# Binding an Acetobacterium SixA phosphatase

One arginine on a target loop meets five side chains of the starting binder, a helical miniprotein of 94 residues. The target is a SixA phosphatase family protein from Acetobacterium. Every structure and binding outcome here is computed rather than measured.

Target: MKELILIRHGKAEKRGTVFPDRNRRLVLKGINQLNKDIPFLGKYLKNKQAVYLWSSGITRAIETARIIKDICNIDKIETCEFIETGDYDELTDKLSKTEDNCTIIVVGHEPDLSEWTYRFCEKNVIIKKGCALLIEIHQVDQGSGKMRWIAEPGEYQEKIV

Starting binder: MSLRERLERLARRIFELLQRGGPQAVYSLLSREEYREVVDIFAAGEVTFDEVVDFFVEFTKRELGIEFSPEQDEALHELMDDLLDAILNYGERR

Folding the sequences together gives this model.
């Protein structure tokens, strides 16, 4: 059994205002909201034996991952191309190579996070910027899991159990 | 077809898909041509991202025919912003 935590990057600059689009950064409102929320994720992670942090290489995702890394005291961020491209098969391949009882945090984008949630849990979810959700992975090679919680911005304290 | 007519067709399609199965239905059931249409509308440079979000929000409010509180209105704007962002992320991949 593995824990998969999917996080959509925080609120970023508006589309059409920064070029190229991949260079859009988090805005102050997005940074402030993550600073308020991520400590509660950190509290959840305190009792976990192994925590890994994977991110899209796109600027707004990396900036989100850095906030997570620093607040939750995670050793490093691993940048994974499949998170940027939304490649489900690459996700499951990488998950299959991790040890049991680990927790994997993935910082990524819509619509891929919703598609992956559907693939593992057969649940349709709304994943806002800054939202986190936990999937308990039962069988990686079968794409089998169970969603345990979903926390929107401002809900982390109440929903992360 | 005019820009407004193009936007109305897309808004109606998205509204129908949201009613069918939420954002996941939109992502999975929009056709390749419909994704391309969204990308093309923005590539033409005649409308901003925020203007399209506003159009979709107003279209949805008219179709539902109910009054939205300020909190409900903000939630609908956030949903449409997030949805349109996701559609463009997918549609811009080659």
């Amino acid at each position: 059994m593995k824990e998969l935590i999917l996080i959509r990057h925080g609120k970023a600059e508006k589309r059409g205002t920064v070029f190229p689009d991949r260079n859009r950064r988090l805005v102050l409102k997005g940074i402030n909201q993550l600073n308020k929320d991520i400590p509660f994720l950190g509290k959840y992670l305190k009792n976990k034996q192994a925590v890994y942090l994977w991110s899209s290489g796109i600027t707004r995702a990396i900036e989100t991952a850095r906030i997570i890394k620093d607040i939750c005291n995670i050793d490093k961020i691993e940048t994974c191309e499949f998170i940027e491209t939304g490649d489900y098969d690459e996700l499951t391949d990488k998950l299959s190579k991790t040890e049991d009882n680990c927790t994997i945090i993935v910082v990524g984008h819509e619509p891929d996070l919703s598609e992956w949630t559907y693939r593992f849990c057969e649940k349709n979810v709304i994943i806002k910027k800054g939202c986190a959700l936990l999937i308990e992975i039962h069988q990686v090679d079968q794409g089998s899991g169970k969603m345990r919680w979903i926390a929107e911005p401002g809900e982390y304290q109440e929903k992360i159990v | 077809m005019s820009l407004r007519e193009r936007l109305e067709r897309l808004a109606r399609r998205i509204f129908e898909l949201l009613q069918r199965g939420g954002p996941q239905a939109v992502y999975s059931l929009l056709s390749r041509e419909e994704y391309r249409e969204v990308v093309d509308i923005f590539a033409a440079g005649e409308v901003t991202f925020d203007e399209v979000v506003d159009f979709f929000v107003e279209f949805t409010k008219r179709e539902l025919g109910i009054e939205f509180s300020p909190e409900q209105d903000e939630a609908l704007h956030e949903l449409m912003d997030d949805l349109l962002d996701a559609i463009l992320n997918y549609g811009e991949r080659r």

Each variant places substitutions in the template, the best binder so far.

## Helices 2 and 5

Binder Y27, in helix 2, rests against target P111. Is Y27R expected to damage the interface?

Prediction: Yes, binding likely suffers greatly. No reliable pose emerges, perhaps because a flexible, charged arginine replaces ring packing poorly.

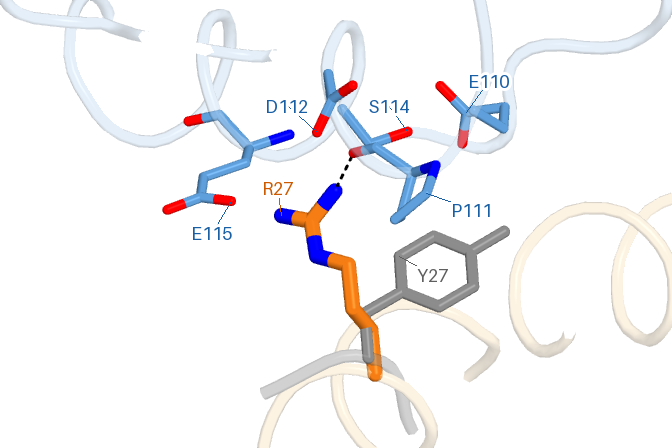
Y27R near target P111 and S114, with the old side chain gray, the new one orange and target residues blue. Dashes in these pictures mark polar contacts in a single prediction; a bond that most other predictions lack is treated as absent in the text.

Binder D85, in helix 5, forms salt bridges with target R8, R24 and that loop arginine, R15. Would D85Y be predicted to bind less well than the template?

Prediction: Yes, far less well, with no dependable placement. A bulky, neutral ring probably cannot satisfy this cluster of positive charges.

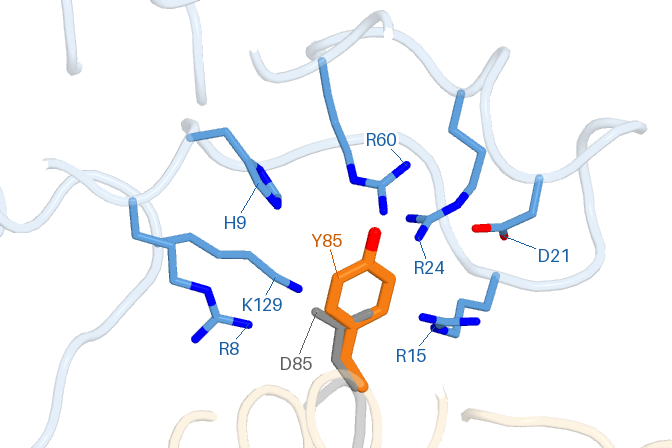
D85Y laid onto the earlier pose, among target R8, R15 and R24.

Binder S28, in helix 2, has no lasting target contact. Does S28F retain, exceed or fall short of the template's modelled binding?

Prediction: It exceeds it and becomes the template. F28 lies against target E115 and Y118, probably burying unused surface. Binder Q24 also gains hydrogen bonds, although binder E78 loses its salt bridge to target K128.

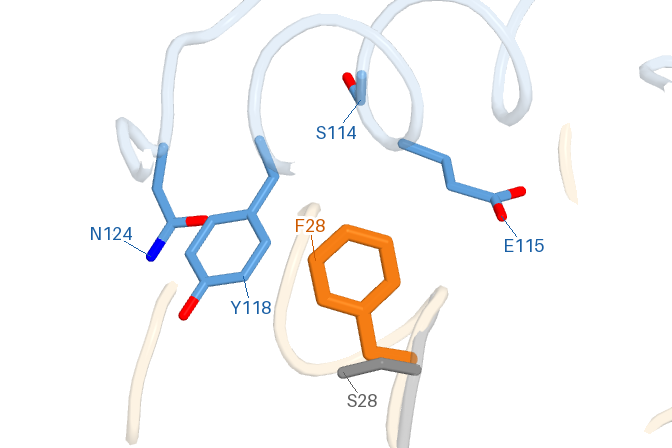
S28F beside target E115 and Y118.

Binder Q24 hydrogen-bonds to target S114 and the V125 backbone, binder D81 pairs with target K14 and K129, and binder R94 has no steady partner. Does Q24L+D81W+R94L bring a predicted gain, loss or no real change?

Prediction: No real change, so the template stays. L24 contacts target S114, Y118 and N124, W81 only grazes the target, and L94 remains free. New packing may offset the lost polar bonds.

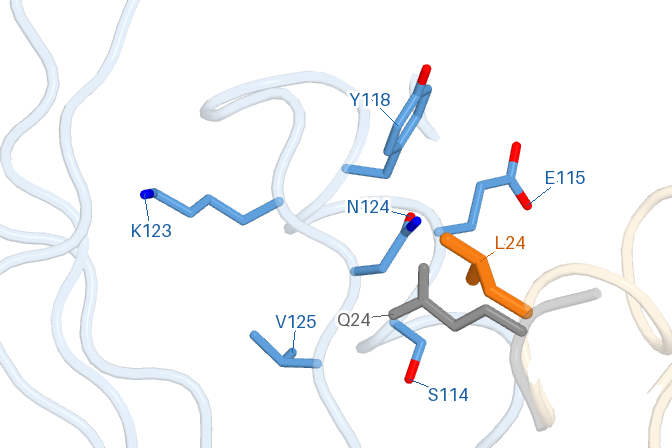
Q24L near target S114, Y118 and N124.

Binder Y27 now touches target P111 and S114, D85 holds the arginine cluster, and binder R93 pairs with target D112. Does Y27L+D85N+R93Q show enhanced computed affinity?

Prediction: No, it is greatly diminished, and the pose is uncertain. Neutralizing two salt-bridging residues plausibly contributes, though no substitution is isolated.

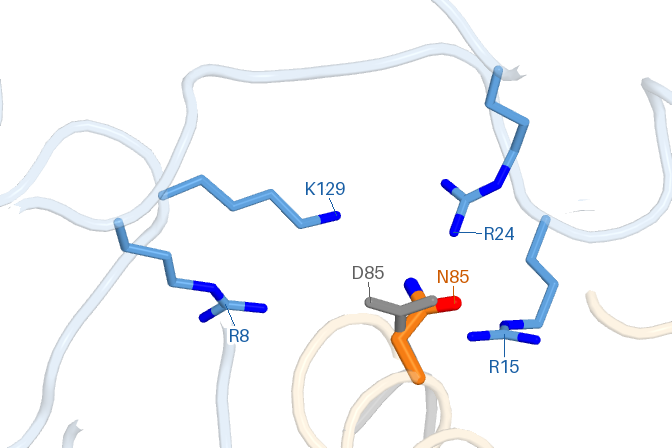
D85N laid onto the earlier pose, near target R8, R15 and R24.

## Around target P111 and the K14–R15 loop

Binder Q24 and Y27 both meet target S114, while binder D50, in helix 4, pairs with target K14. How is Q24S+Y27L+D50E expected to bind compared with the template?

Prediction: Much more weakly. S24 touches target N124 and V125 without hydrogen bonding, L27 moves to target I126, and E50 finds no steady partner. The lost polar contacts may together outweigh the new ones.

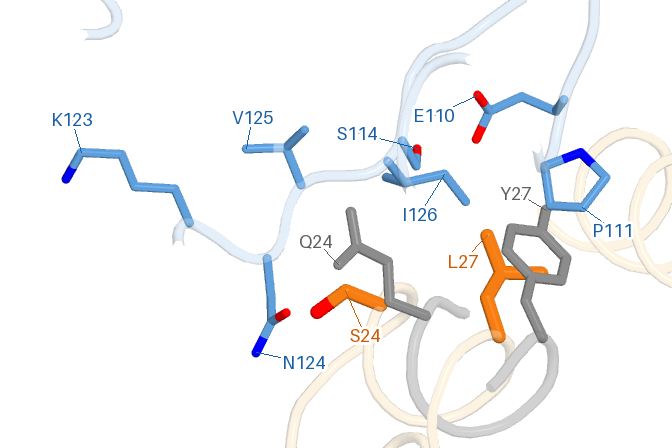
Q24S and Y27L near target S114, N124 and I126.

Binder Y90, in helix 5, leans on target P111. Is Y90L likely to harm the interface?

Prediction: Yes, binding likely suffers badly. L90 still reaches the proline, but binder F28 loses target Y118 and binder R93 loses a hydrogen bond. The broad ring may help seat the whole binder.

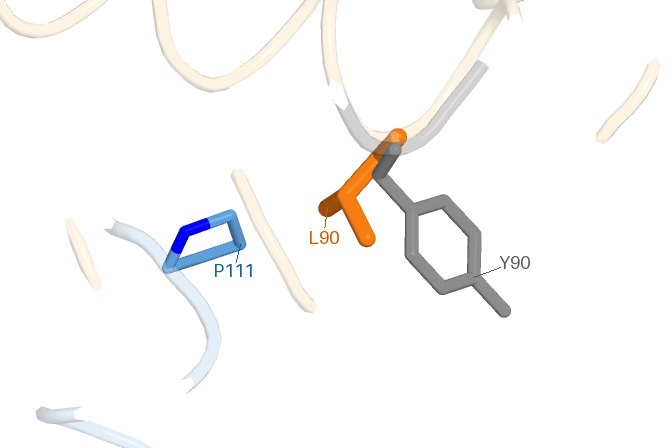
Y90L against target P111.

Binder Y27, F49 and A86 touch target P111, R15 and E110, respectively. Would Y27E+F49Y+A86K be expected to bind less well?

Prediction: Yes, much less well, without a credible pose. Glutamate may spoil the packing at binder position 27, and lysine may be repelled by nearby target R8.

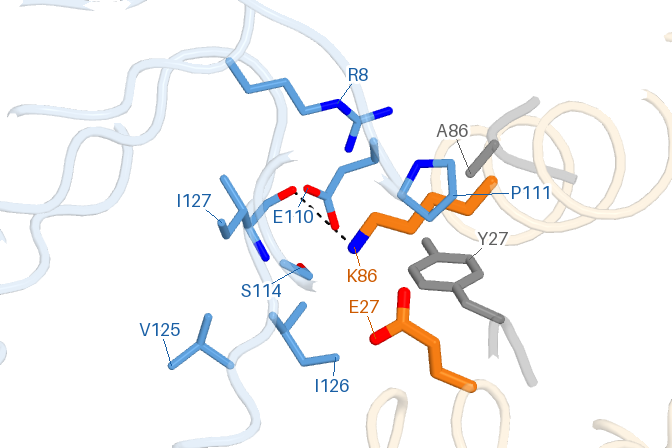
A86K and Y27E near target R8, E110 and P111.

Binder Y27 sits on target P111 and S114, while binder L88 packs against target R15 and binder E92 pairs with its charge. Does Y27F+L88A+E92W retain, exceed or fall short of the template's predicted binding?

Prediction: It falls far short, with no settled placement. Stripping two partners from target R15 is a plausible cause, though the missing tyrosine hydroxyl could also matter.

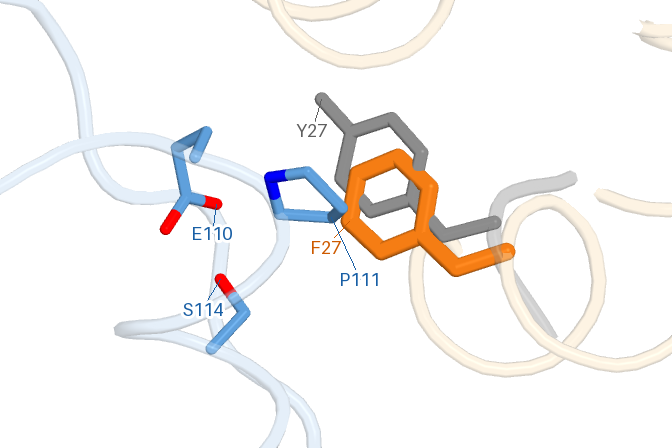
Y27F beside target P111 and S114.

## The arginine cluster and its flanks

Binder D85 bridges three target arginines, binder A86 touches target E110, and binder N89 hydrogen-bonds to target R15 and the E110 backbone. How does modelled binding of D85E+A86S+N89S compare with the template's?

Prediction: It is far weaker. E85 pairs with target R24 and K129 but loses R8 and R15. S86 hydrogen-bonds to target R8, while S89 scarcely reaches the old partners. Side-chain length seems to matter alongside charge.

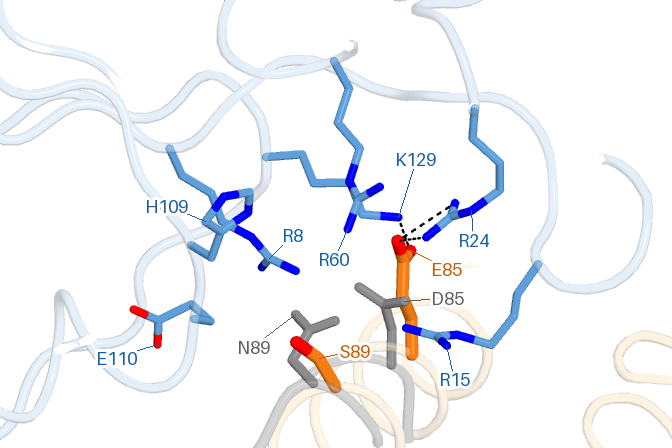
D85E and N89S among target R15, R24, E110 and K129.

Binder F28 covers target E115 and Y118, binder D81 pairs with two target lysines, and binder L88 lies along target R15. Does F28L+D81E+L88E enhance predicted affinity?

Prediction: No, it drops sharply, and no trustworthy pose remains. Poorer packing at binder positions 28 and 88 could be responsible.

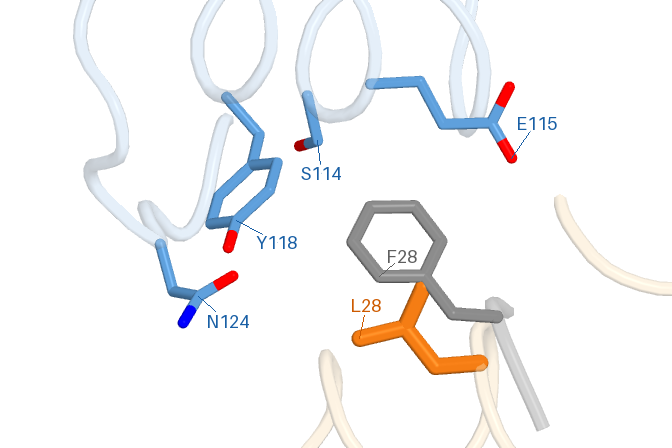
F28L near target E115 and Y118.

Binder P23, in helix 2, touches target I126. How is P23E expected to bind relative to the template?

Prediction: Far more weakly. E23 still touches that isoleucine, so the contacts leave this unexplained. Proline's rigidity or nonpolar surface may be what counts.

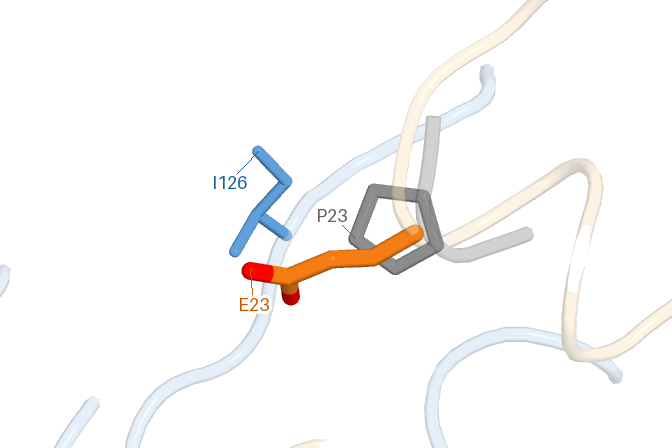
P23E beside target I126.

Binder F28 rests on target E115 and Y118, while binder A86 and N89 meet target E110, with N89 also bonding to target R15. Is F28R+A86D+N89E predicted to damage the interface?

Prediction: Yes, severely. D86 and E89 pair with target R8 and R60, respectively, but binder D82 and D85 lose R8, and R28 only brushes the target. The new salt bridges apparently cannot repay these losses.

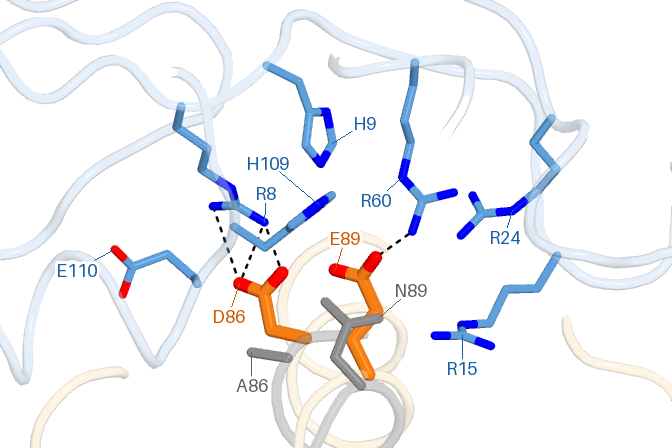
N89E and A86D among target R8, R15 and R60.

Binder Y27 contacts target P111 and S114, binder A86 contacts target E110, and binder T60, in helix 4, has no steady partner. Would Y27L+T60S+A86N be predicted to bind less well?

Prediction: Yes, far less well, with an unresolved pose. Neutral asparagine may offer nothing to offset losing the tyrosine ring.

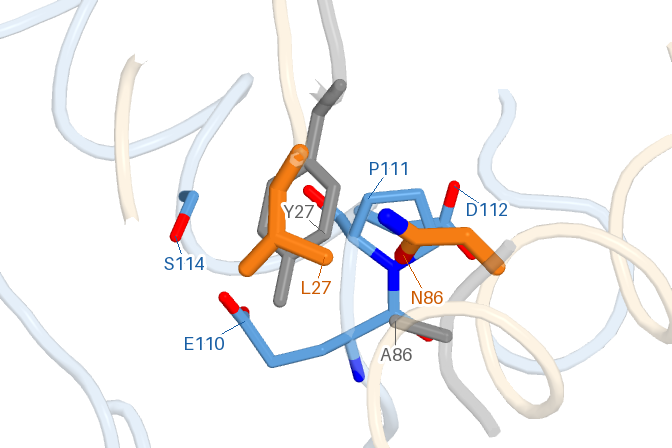
Y27L and A86N laid onto the earlier pose, near target E110 and P111.

## Target D112 and the neighboring surface

Binder R93 pairs with target D112, touches target T85 and hydrogen-bonds to the target's E84 backbone. Does R93K retain, exceed or fall short of the template's computed binding?

Prediction: It falls short. K93 keeps only the backbone bond, suggesting that lysine cannot span all three partners in this pose.

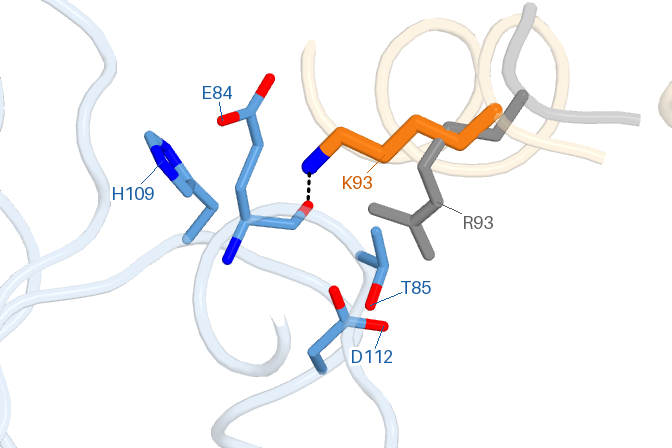
R93K near target E84, T85 and D112.

Binder Q24 hydrogen-bonds to target S114 and V125, while binder Y27 and A86 touch target P111 and E110, respectively. Say we introduce Q24S+Y27L+A86D: gain, loss or no real change in predicted binding?

Prediction: A gain, and this becomes the template. The pose shifts: D86 pairs with target R8, L27 and binder F28 settle on target I126, and S24 hardly makes contact. Q24S+Y27L fared badly with D50E, as did A86D with F28R+N89E, so the benefit probably depends on the combination.

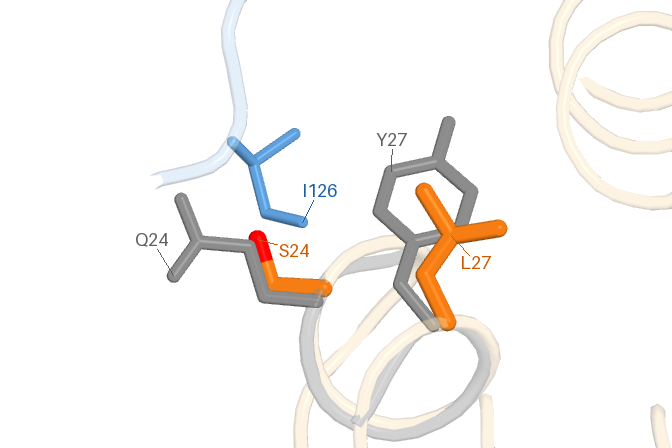
Q24S and Y27L beside target I126, with the old binder laid onto the new pose.

Binder R93 now touches target P111, pairs with target D112 and hydrogen-bonds to the target's T85 backbone. Does R93K show enhanced predicted affinity over this template?

Prediction: Yes, enhanced, and the substitution is kept. K93 makes the same three contacts, so they do not explain the gain. The shifted pose may suit the shorter lysine where the earlier one did not.

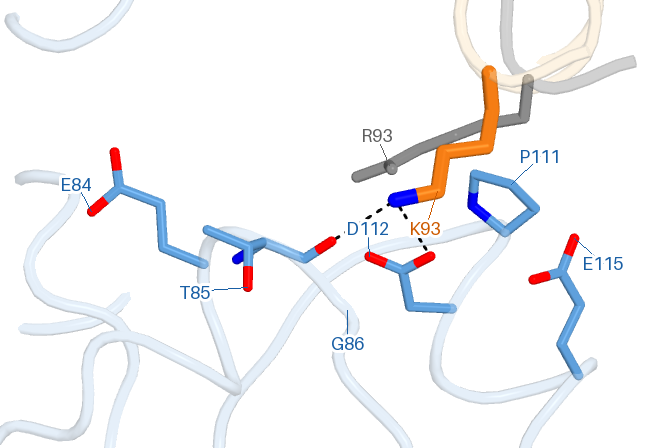
R93K near target T85, P111 and D112.

## The whole interface

The best design carries Q24S+Y27L+S28F+A86D+R93K. Its interface is confidently modelled, and it is predicted to bind far better than the starting binder.

Best design: MSLRERLERLARRIFELLQRGGPSAVLFLLSREEYREVVDIFAAGEVTFDEVVDFFVEFTKRELGIEFSPEQDEALHELMDDLLDDILNYGEKR

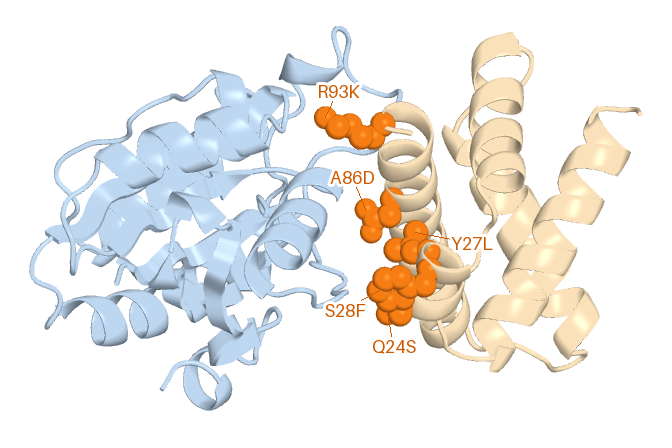
The final complex, with the target pale blue, the binder pale orange and side chains that differ from the start as orange spheres.

The predictions favor an acidic helix 5 facing the target's basic residues, with binder D82, D85 and D86 collectively engaging target R8, K11, R15 and K129. Around target R15, they favor keeping the binder's nonpolar F49 and L88, hydrogen-bonding N89 and acidic E92, though these were only changed in combinations.

Beside that charged patch, they favor hydrophobic packing: binder F28, a tyrosine or leucine at 27 depending on the pose, and binder Y90 on target P111. Binder position 93 suits a positive charge facing target D112, arginine in the earlier pose and lysine in the shifted one.

They disfavor replacing binder P23 with glutamate or Y90 with leucine. Every variant that replaces D85 or puts a charge at 27 or 28 is also predicted to bind far worse.